The target is an ImmA/IrrE family metallo-endopeptidase from Parerythrobacter.

Target sequence: MEACNWQEPGGLPEVNRMVDFIEGLGIEVFVDTVPDAEEMGMTIRKGAIIIDPAAPVYPGDLLHEAGHLAVADPQQRATMEQMSDDPGEEMAAIAWSAAATVPCEITLEVLFHDMGYKGHAASLRMNFSQGNFLGVPMLAMWDMTAELHRPTPDMPAYPRMTRWLRGGDPVA

Starting minibinder sequence: MVDEEIKKEVIKRLEKVDLGEKEKVILNKIKKAENDEEIIEALFKLVEYAEKEEDEEKRYAIQEVIIQMALHYLPP

Backbone model:
């Protein structure tokens, strides 16, 4: 991780906490040259996150990439070569990444950085900080959490996660 | 600034849903929006109202519109 070109907000302490969390779920994170990385410094290869050490990269994007892997169809996750362009999976990945800030001990400023999110990261930070979440219904449909007003006995409401991987085991 | 093509598509999708009075207020705000921030604000109001909607079929229809709206403004 020290070999990478991390851009603020956040740095190695946040990166190391996020990598530890992601790898604890069984998602691998590698540093390697990516031949087609001219537009992006992170990519997905065979269900792993690959970071090109020569490219500028943002710490919070680790959780966004991991979110796409986490919400992917479990039968396809291990062979994924790119983030899904499915609208529901995109919104679910946003909600997943925000929930993951708690165990990773990172801020919404690190996660929803101003160099992404089509320039609207400030709106994401404001709404998520006020409990106005986006993408939770998709996570609930996959039994990863419950919607705020519809918890069940075995599944507390978002942002508490019952499963970190779609199709995976519930957390203890 | 607002992308009128995207705004037109959003309005069309919302008009297919059986909207209550609160959602109709939001639809009118979208129609009058002059920048993306106003549309994103309306999107999060729809999220709030859909979360409280007890009719499951209507709730899912609104949630589908929310997903399609957000895709234009929020993914990295």
């Amino acid at each position: 991780m020290e070999a990478c070109n991390w851009q603020e907000p956040g740095g190695l302490p946040e990166v190391n906490r996020m990598v530890d969390f992601i790898e604890g779920l069984g998602i691998e994170v590698f540093v390697d040259t990516v031949p087609d990385a001219e537009e992006m410094g992170m990519t997905i290869r065979k269900g792993a996150i690959i970071i090109d050490p020569a490219a500028p990269v943002y710490p919070g994007d680790l959780l966004h990439e991991a979110g796409h892997l986490a919400v992917a169809d479990p039968q396809q996750r291990a062979t994924m070569e790119q983030m899904s362009d499915d609208p529901g999976e995109e919104m679910a990945a946003i909600a997943w990444s925000a929930a993951a800030t708690v165990p990773c001990e990172i801020t919404l400023e690190v996660l929803f950085h101003d160099m992404g999110y089509k320039g609207h990261a400030a709106s994401l930070r404001m709404n998520f900080s006020q409990g106005n979440f986006l993408g939770v219904p998709m996570l609930a449909m996959w039994d990863m959490t419950a919607e705020l007003h519809r918890p069940t006995p075995d599944m507390p409401a978002y942002p508490r996660m019952t499963r970190w991987l779609r199709g995976g085991d519930p957390v203890a | 600034m607002v992308d009128e093509e995207i705004k037109k598509e959003v309005i069309k999708r919302l008009e297919k849903v059986d909207l209550g009075e609160k959602e109709k207020v939001i639809l009118n705000k979208i129609k009058k929006a002059e920048n993306d921030e106003e549309i994103i604000e309306a999107l999060f109001k729809l999220v709030e109202y859909a979360e409280k909607e007890e009719d499951e079929e209507k709730r899912y229809a609104i949630q589908e519109v929310i997903i399609q709206m957000a895709l234009h403004y929020l993914p990295p």

All structures and outcomes described here are computed predictions, not laboratory measurements.

The first variant makes the edits F44N, R59K, I67L and A70N, and computed binding goes down sharply. In the starting binder, F44 on helix 3 rests against target N127, N132 and L134, while I67 and A70 on helix 4 cover a patch formed by target P87, G88, M91, L134 and M138. The variant cannot be placed reliably on the target. Polar asparagines may suit these largely nonpolar contacts poorly, though no single edit can be blamed. The starting design remains the incumbent, the best design so far.

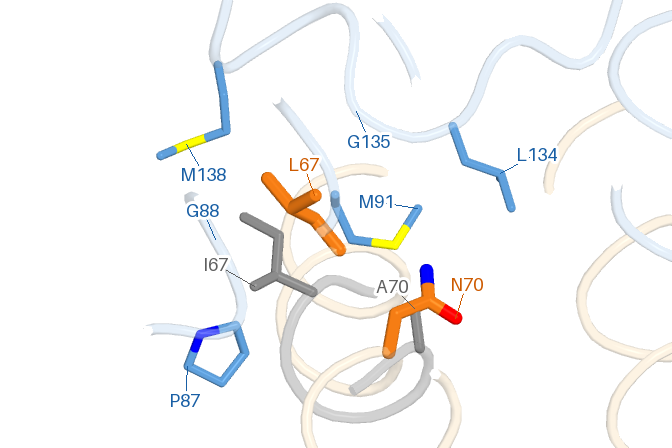
I67L and A70N near target P87, M91, L134 and M138, with old side chains in gray, new ones in orange and target residues in blue. The close-ups each come from a single predicted structure, whose polar contacts are dashed; the text counts only contacts that most of the models share.

Pairing R59Y with L74F is predicted to impair binding greatly. Binder R59 lies close to the like-charged target R150, whereas Y59 hydrogen-bonds to target E147 and leans on H149. Farther along helix 4, F74 keeps the leucine's contact with target L124 and adds I94, H120 and L134. Elsewhere, binder E56 gains a salt bridge to target R150, but binder E51 and Q63 lose their hydrogen bonds to the target. These mixed changes do not explain so large a loss.

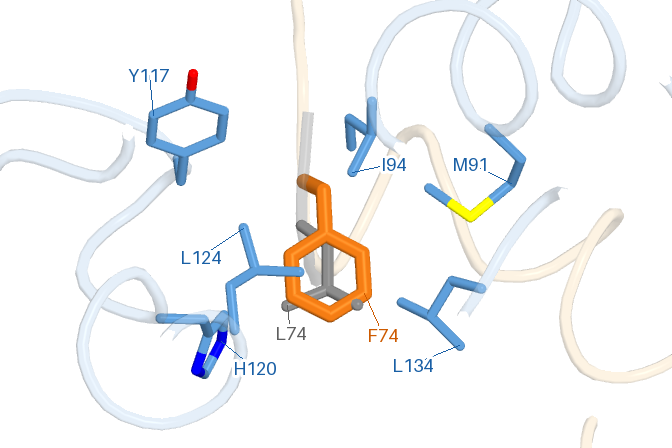
L74F among target I94, H120, L124 and L134.

P76Q, at the binder's C-terminus, is predicted to improve binding. The proline sits against target H64 and Y117. Glutamine keeps those contacts and adds hydrogen bonds to target D61 and the backbone of Y117, while its own backbone bonds to target E90. The likely benefit is a flexible amide that can satisfy polar groups, which a proline ring cannot do. This variant becomes the incumbent.

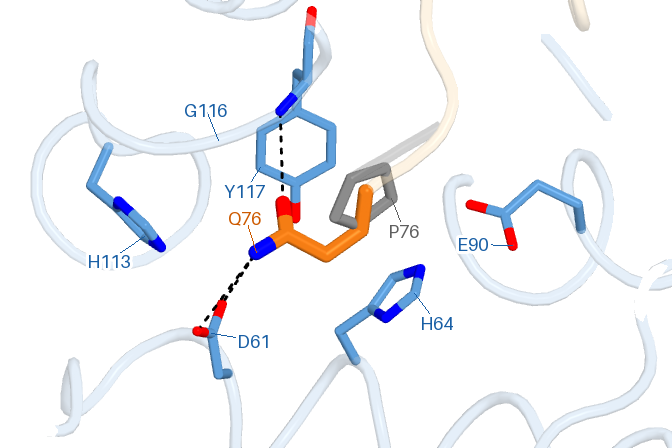
P76Q with target D61, H64, E90 and Y117.

With R59D, I67F, P75R and Q76S together, the design is a far poorer predicted binder. It has no dependable docking position, so only the old contacts offer clues. Serine may be too short to reproduce the hydrogen bonds of binder Q76. The variant also alters I67, which meets target P87, M91 and M138, and P75, which meets target E90 and K118, so the cause stays open. The incumbent is kept.

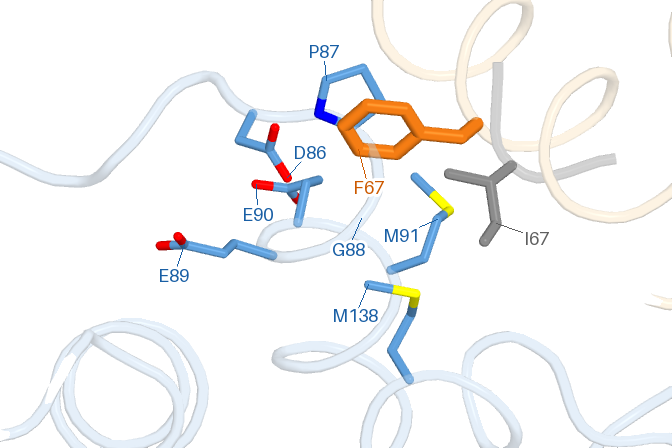
I67F near target P87, M91 and M138, with the variant laid onto the earlier design's pose.

The combination of E37R, I66Y, Y73H and P75A is expected to hurt badly. In the incumbent, E37 only grazes target H120, I66 does the same at target L134, and Y73 lies at the fringe of target Y117, K118 and H120. P75 has firmer contact with target E90 and K118. No convincing complex emerges, and the edits are dropped. Residues with little target contact may still matter, perhaps by supporting the binder's own shape.

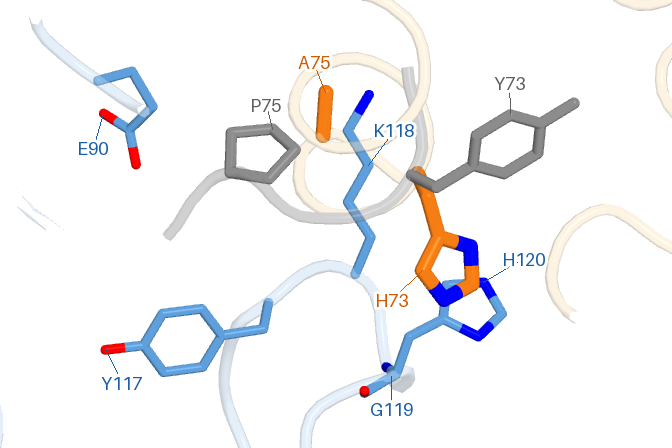
P75A and Y73H beside target E90, Y117, K118 and H120, overlaid on the earlier design's pose.

Next come A50K and E51Y on helix 3, and computed binding goes down steeply. Binder A50 has no lasting contact with the target, but E51 hydrogen-bonds with target L148, H149 and R150, despite sitting near the like-charged E147. The variant's placement is uncertain. A bulky ring could disrupt this polar arrangement, or lysine could fit poorly where a small alanine was. Neither edit is kept.

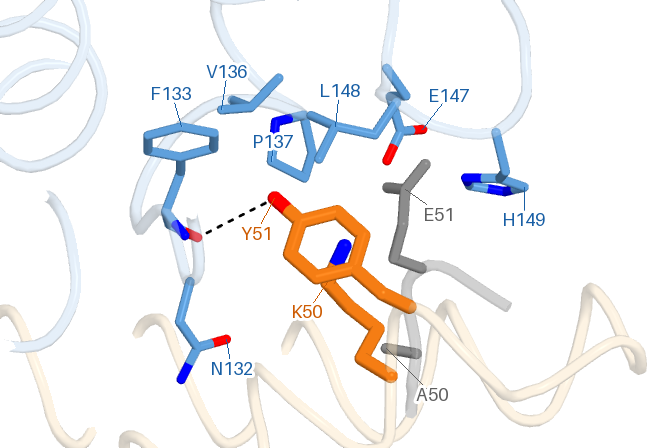
E51Y and A50K with target N132, F133, E147, L148 and H149.

F44Y alone is predicted to diminish binding severely. The phenylalanine lies against target N127, N132 and L134, and adding just a hydroxyl leaves the binder without a reliable fit. The site probably lacks either the room or a hydrogen-bonding partner for a polar group at the ring's tip. Even a conservative edit can be costly, and F44 stays.

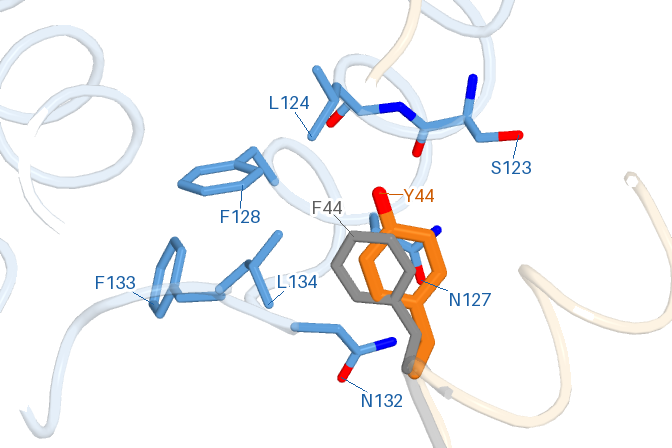
F44Y near target N127, N132 and L134, superimposed on the earlier design's pose.

A variant carrying E37Y, F44V, A50D and I67Y is a much poorer predicted binder. Binder E37 and A50 have little or no target contact, whereas F44 meets target N127, N132 and L134, and I67 meets target P87, M91 and M138. The new contacts cannot be read with confidence. Given the sensitivity of position 44, trading its ring for a short valine is a plausible cause, but the other edits cannot be judged separately. The incumbent stands.

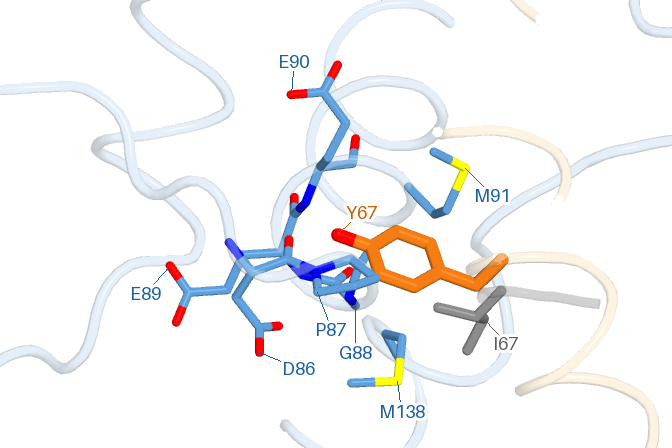
I67Y beside target P87, G88, M91 and M138, with the variant placed on the earlier design's pose.

Together, I40K and Q63W are expected to hurt a great deal. I40 on helix 3 presses on target H120, and Q63 on helix 4 touches target P137 while hydrogen-bonding to E147. Lysine brings charge to a nonpolar side chain's position, and tryptophan puts a large, rigid ring in place of a slender amide. Either could be why the variant finds no settled position, and both are discarded.

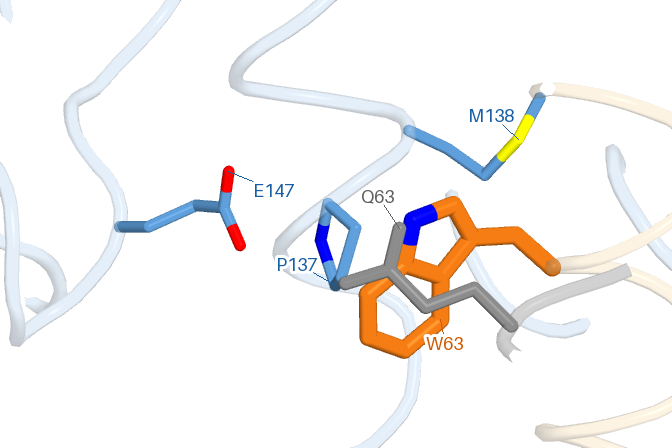
Q63W with target P137, M138 and E147.

The set E48K, E51A, I67Y and P75R is predicted to boost binding. In the binder's tail, R75 keeps the proline's contact with target E90 and adds a salt bridge to D85 and a hydrogen bond to the backbone of S84. Binder Y67 covers target P87, M91 and M138 as isoleucine did, and also reaches G88. E51A gives up side-chain hydrogen bonds but removes a negative charge near target E147, and its backbone bond to target R150 survives. Binder K48 merely brushes target N132, and Q63 loses its bond to target E147.

Better charge matching and broader packing may both contribute, though the credit cannot be divided. I67Y and P75R each appeared earlier in a losing combination, so a group's failure need not rule out its members. All four edits pass into the incumbent.

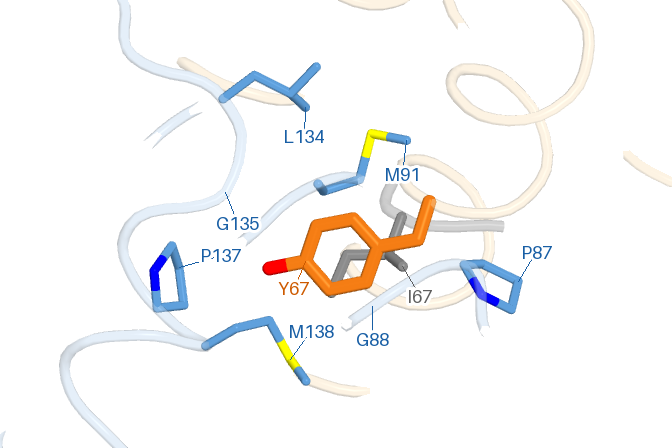
I67Y against target P87, G88, M91 and M138.

When F44T, E53D, I66A and Y73W are introduced, computed binding goes down drastically. In the incumbent, F44 contacts target S123, N127 and L134, with a backbone hydrogen bond to N132. The backbone of binder E53 bonds to target R150, while I66 and Y73 only skim the target. The variant yields no trustworthy complex and is set aside. Loss of the F44 ring is again a suspect, although it is not isolated here.

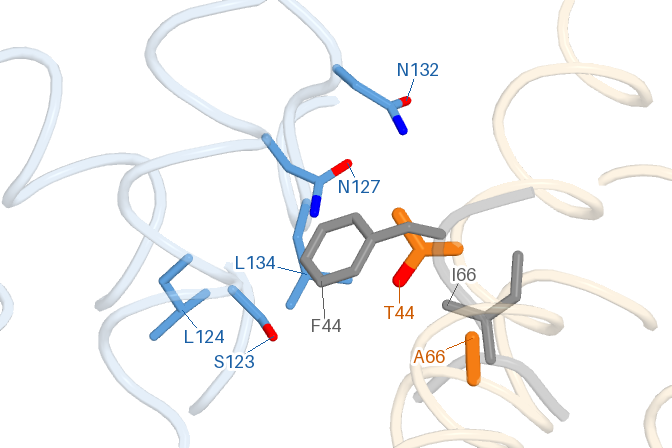
F44T and I66A near target S123, N127, N132 and L134, laid onto the earlier design's pose.

I26V combined with A70G gives a better predicted binder. Position 26, on helix 2, makes no persistent target contact as either residue. Binder A70 rests on target M91 and L134, whereas glycine only just reaches M91. The contacts do not explain the gain. Removing a methyl group might let helix 4 settle more comfortably, or valine might adjust the binder's internal packing. Both edits are carried forward.

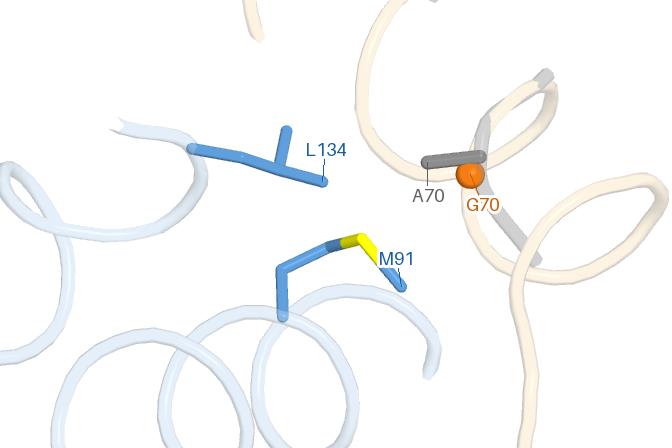
A70G beside target M91 and L134.

The single edit F44Q is predicted to impair binding heavily. It puts a flexible polar amide where a flat, nonpolar ring met target S123, N127 and L134, and the binder no longer has a well-defined placement. Taken with the asparagine, tyrosine, valine and threonine variants, this suggests that the site needs both the shape and the hydrophobicity of phenylalanine. The incumbent keeps F44.

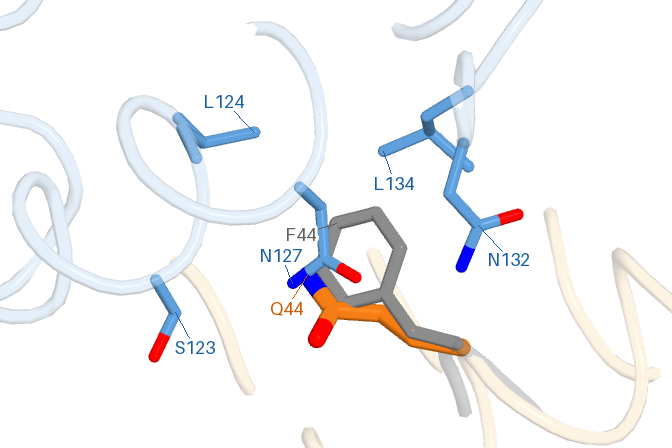
F44Q with target S123, N127, N132 and L134, overlaid on the earlier design's pose.

With A51Y, computed binding goes down. Tyrosine preserves the backbone hydrogen bond to target R150 and adds contact with H149, so the contacts alone give no reason for the decline. Tyrosine at this position was also part of an earlier losing pair, which suggests that a bulky ring is awkward beside this target loop. Alanine is retained.

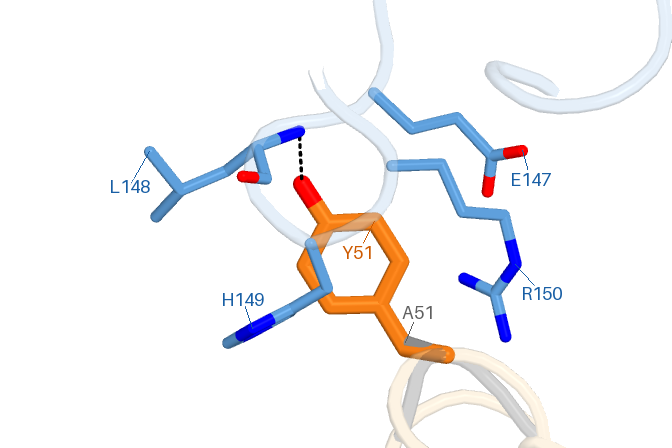
A51Y next to target E147, L148, H149 and R150.

L74F and R75E together leave predicted binding about the same. Binder F74 keeps the leucine's contacts with target H120 and L124 and adds L134. Reversing the charge at position 75 gives up the salt bridges to target D85 and E90 and the hydrogen bond to S84, but forms a salt bridge to target K118. The tail apparently has partners of either charge within reach, although the two edits could also be offsetting each other. The incumbent is unchanged.

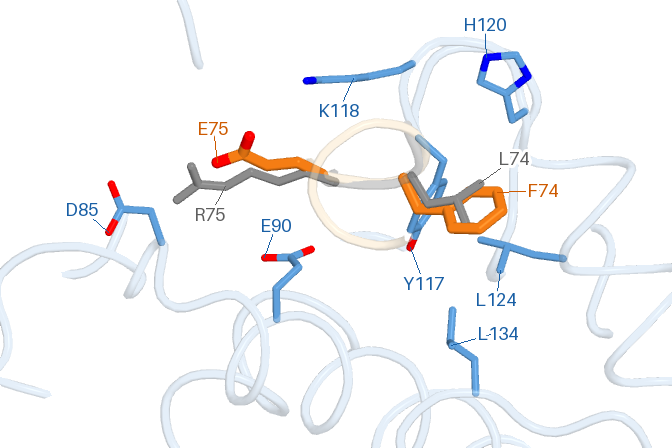
L74F and R75E among target D85, E90, K118, H120, L124 and L134.

Q68F, on helix 4, makes no appreciable difference to computed binding. Glutamine and phenylalanine alike have only glancing contact with target P87. Elsewhere, binder F44 gains packing against target N132, and binder R75 loses packing against target D85. A larger nonpolar side chain probably adds little where there is so little surface to meet, and the edit is not adopted.

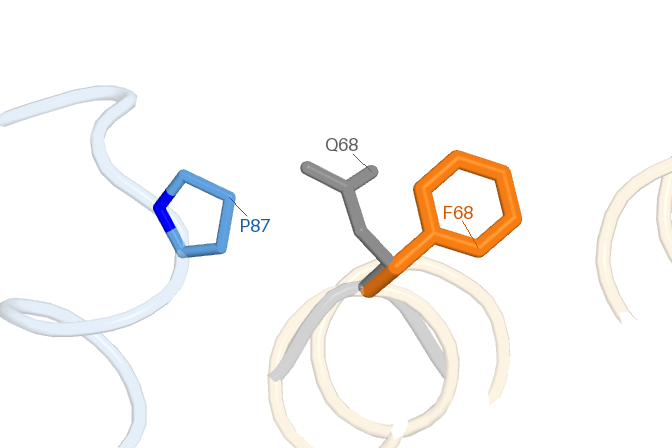
Q68F near target P87.

The best design overall carries I26V, E48K, E51A, I67Y, A70G, P75R and P76Q. It is a far better predicted binder than the starting design, and its interface is modelled with confidence.

Final sequence: MVDEEIKKEVIKRLEKVDLGEKEKVVLNKIKKAENDEEIIEALFKLVKYAAKEEDEEKRYAIQEVIYQMGLHYLRQ

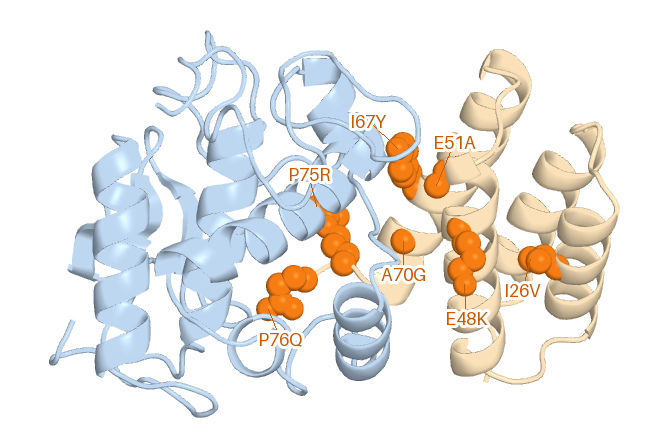
The whole final complex, with the target in pale blue, the binder in pale orange and the side chains that differ from the start as orange spheres.

For this target, the predictions favor a binder that packs through helices 3 and 4 and ends in a polar tail. The clearest preferences, each backed by single edits, are phenylalanine at binder position 44, against target S123, N127 and L134, and glutamine at 76, hydrogen-bonding with target D61, E90 and Y117. Binder I40, L71 and L74 supply nonpolar contact around target H120, P87 and L124, and phenylalanine appears tolerable at 74 in at least one setting.

With less certainty, because the edits came in groups, the predictions favor tyrosine at 67 over target P87, G88, M91 and M138, and a very small residue at 70. They also favor a charged residue at 75, where arginine reaches target D85 and E90 and glutamate can turn to K118. At 51, alanine suffices, since the backbone makes the bond to target R150. The changes to avoid are replacing F44, even with tyrosine, and placing a bulky ring at 51. Charge at 40 or 50, tryptophan at 63, asparagine at 70 and replacements of R59, I66 or Y73 also call for caution, as they appear only in combinations with much poorer predicted binding.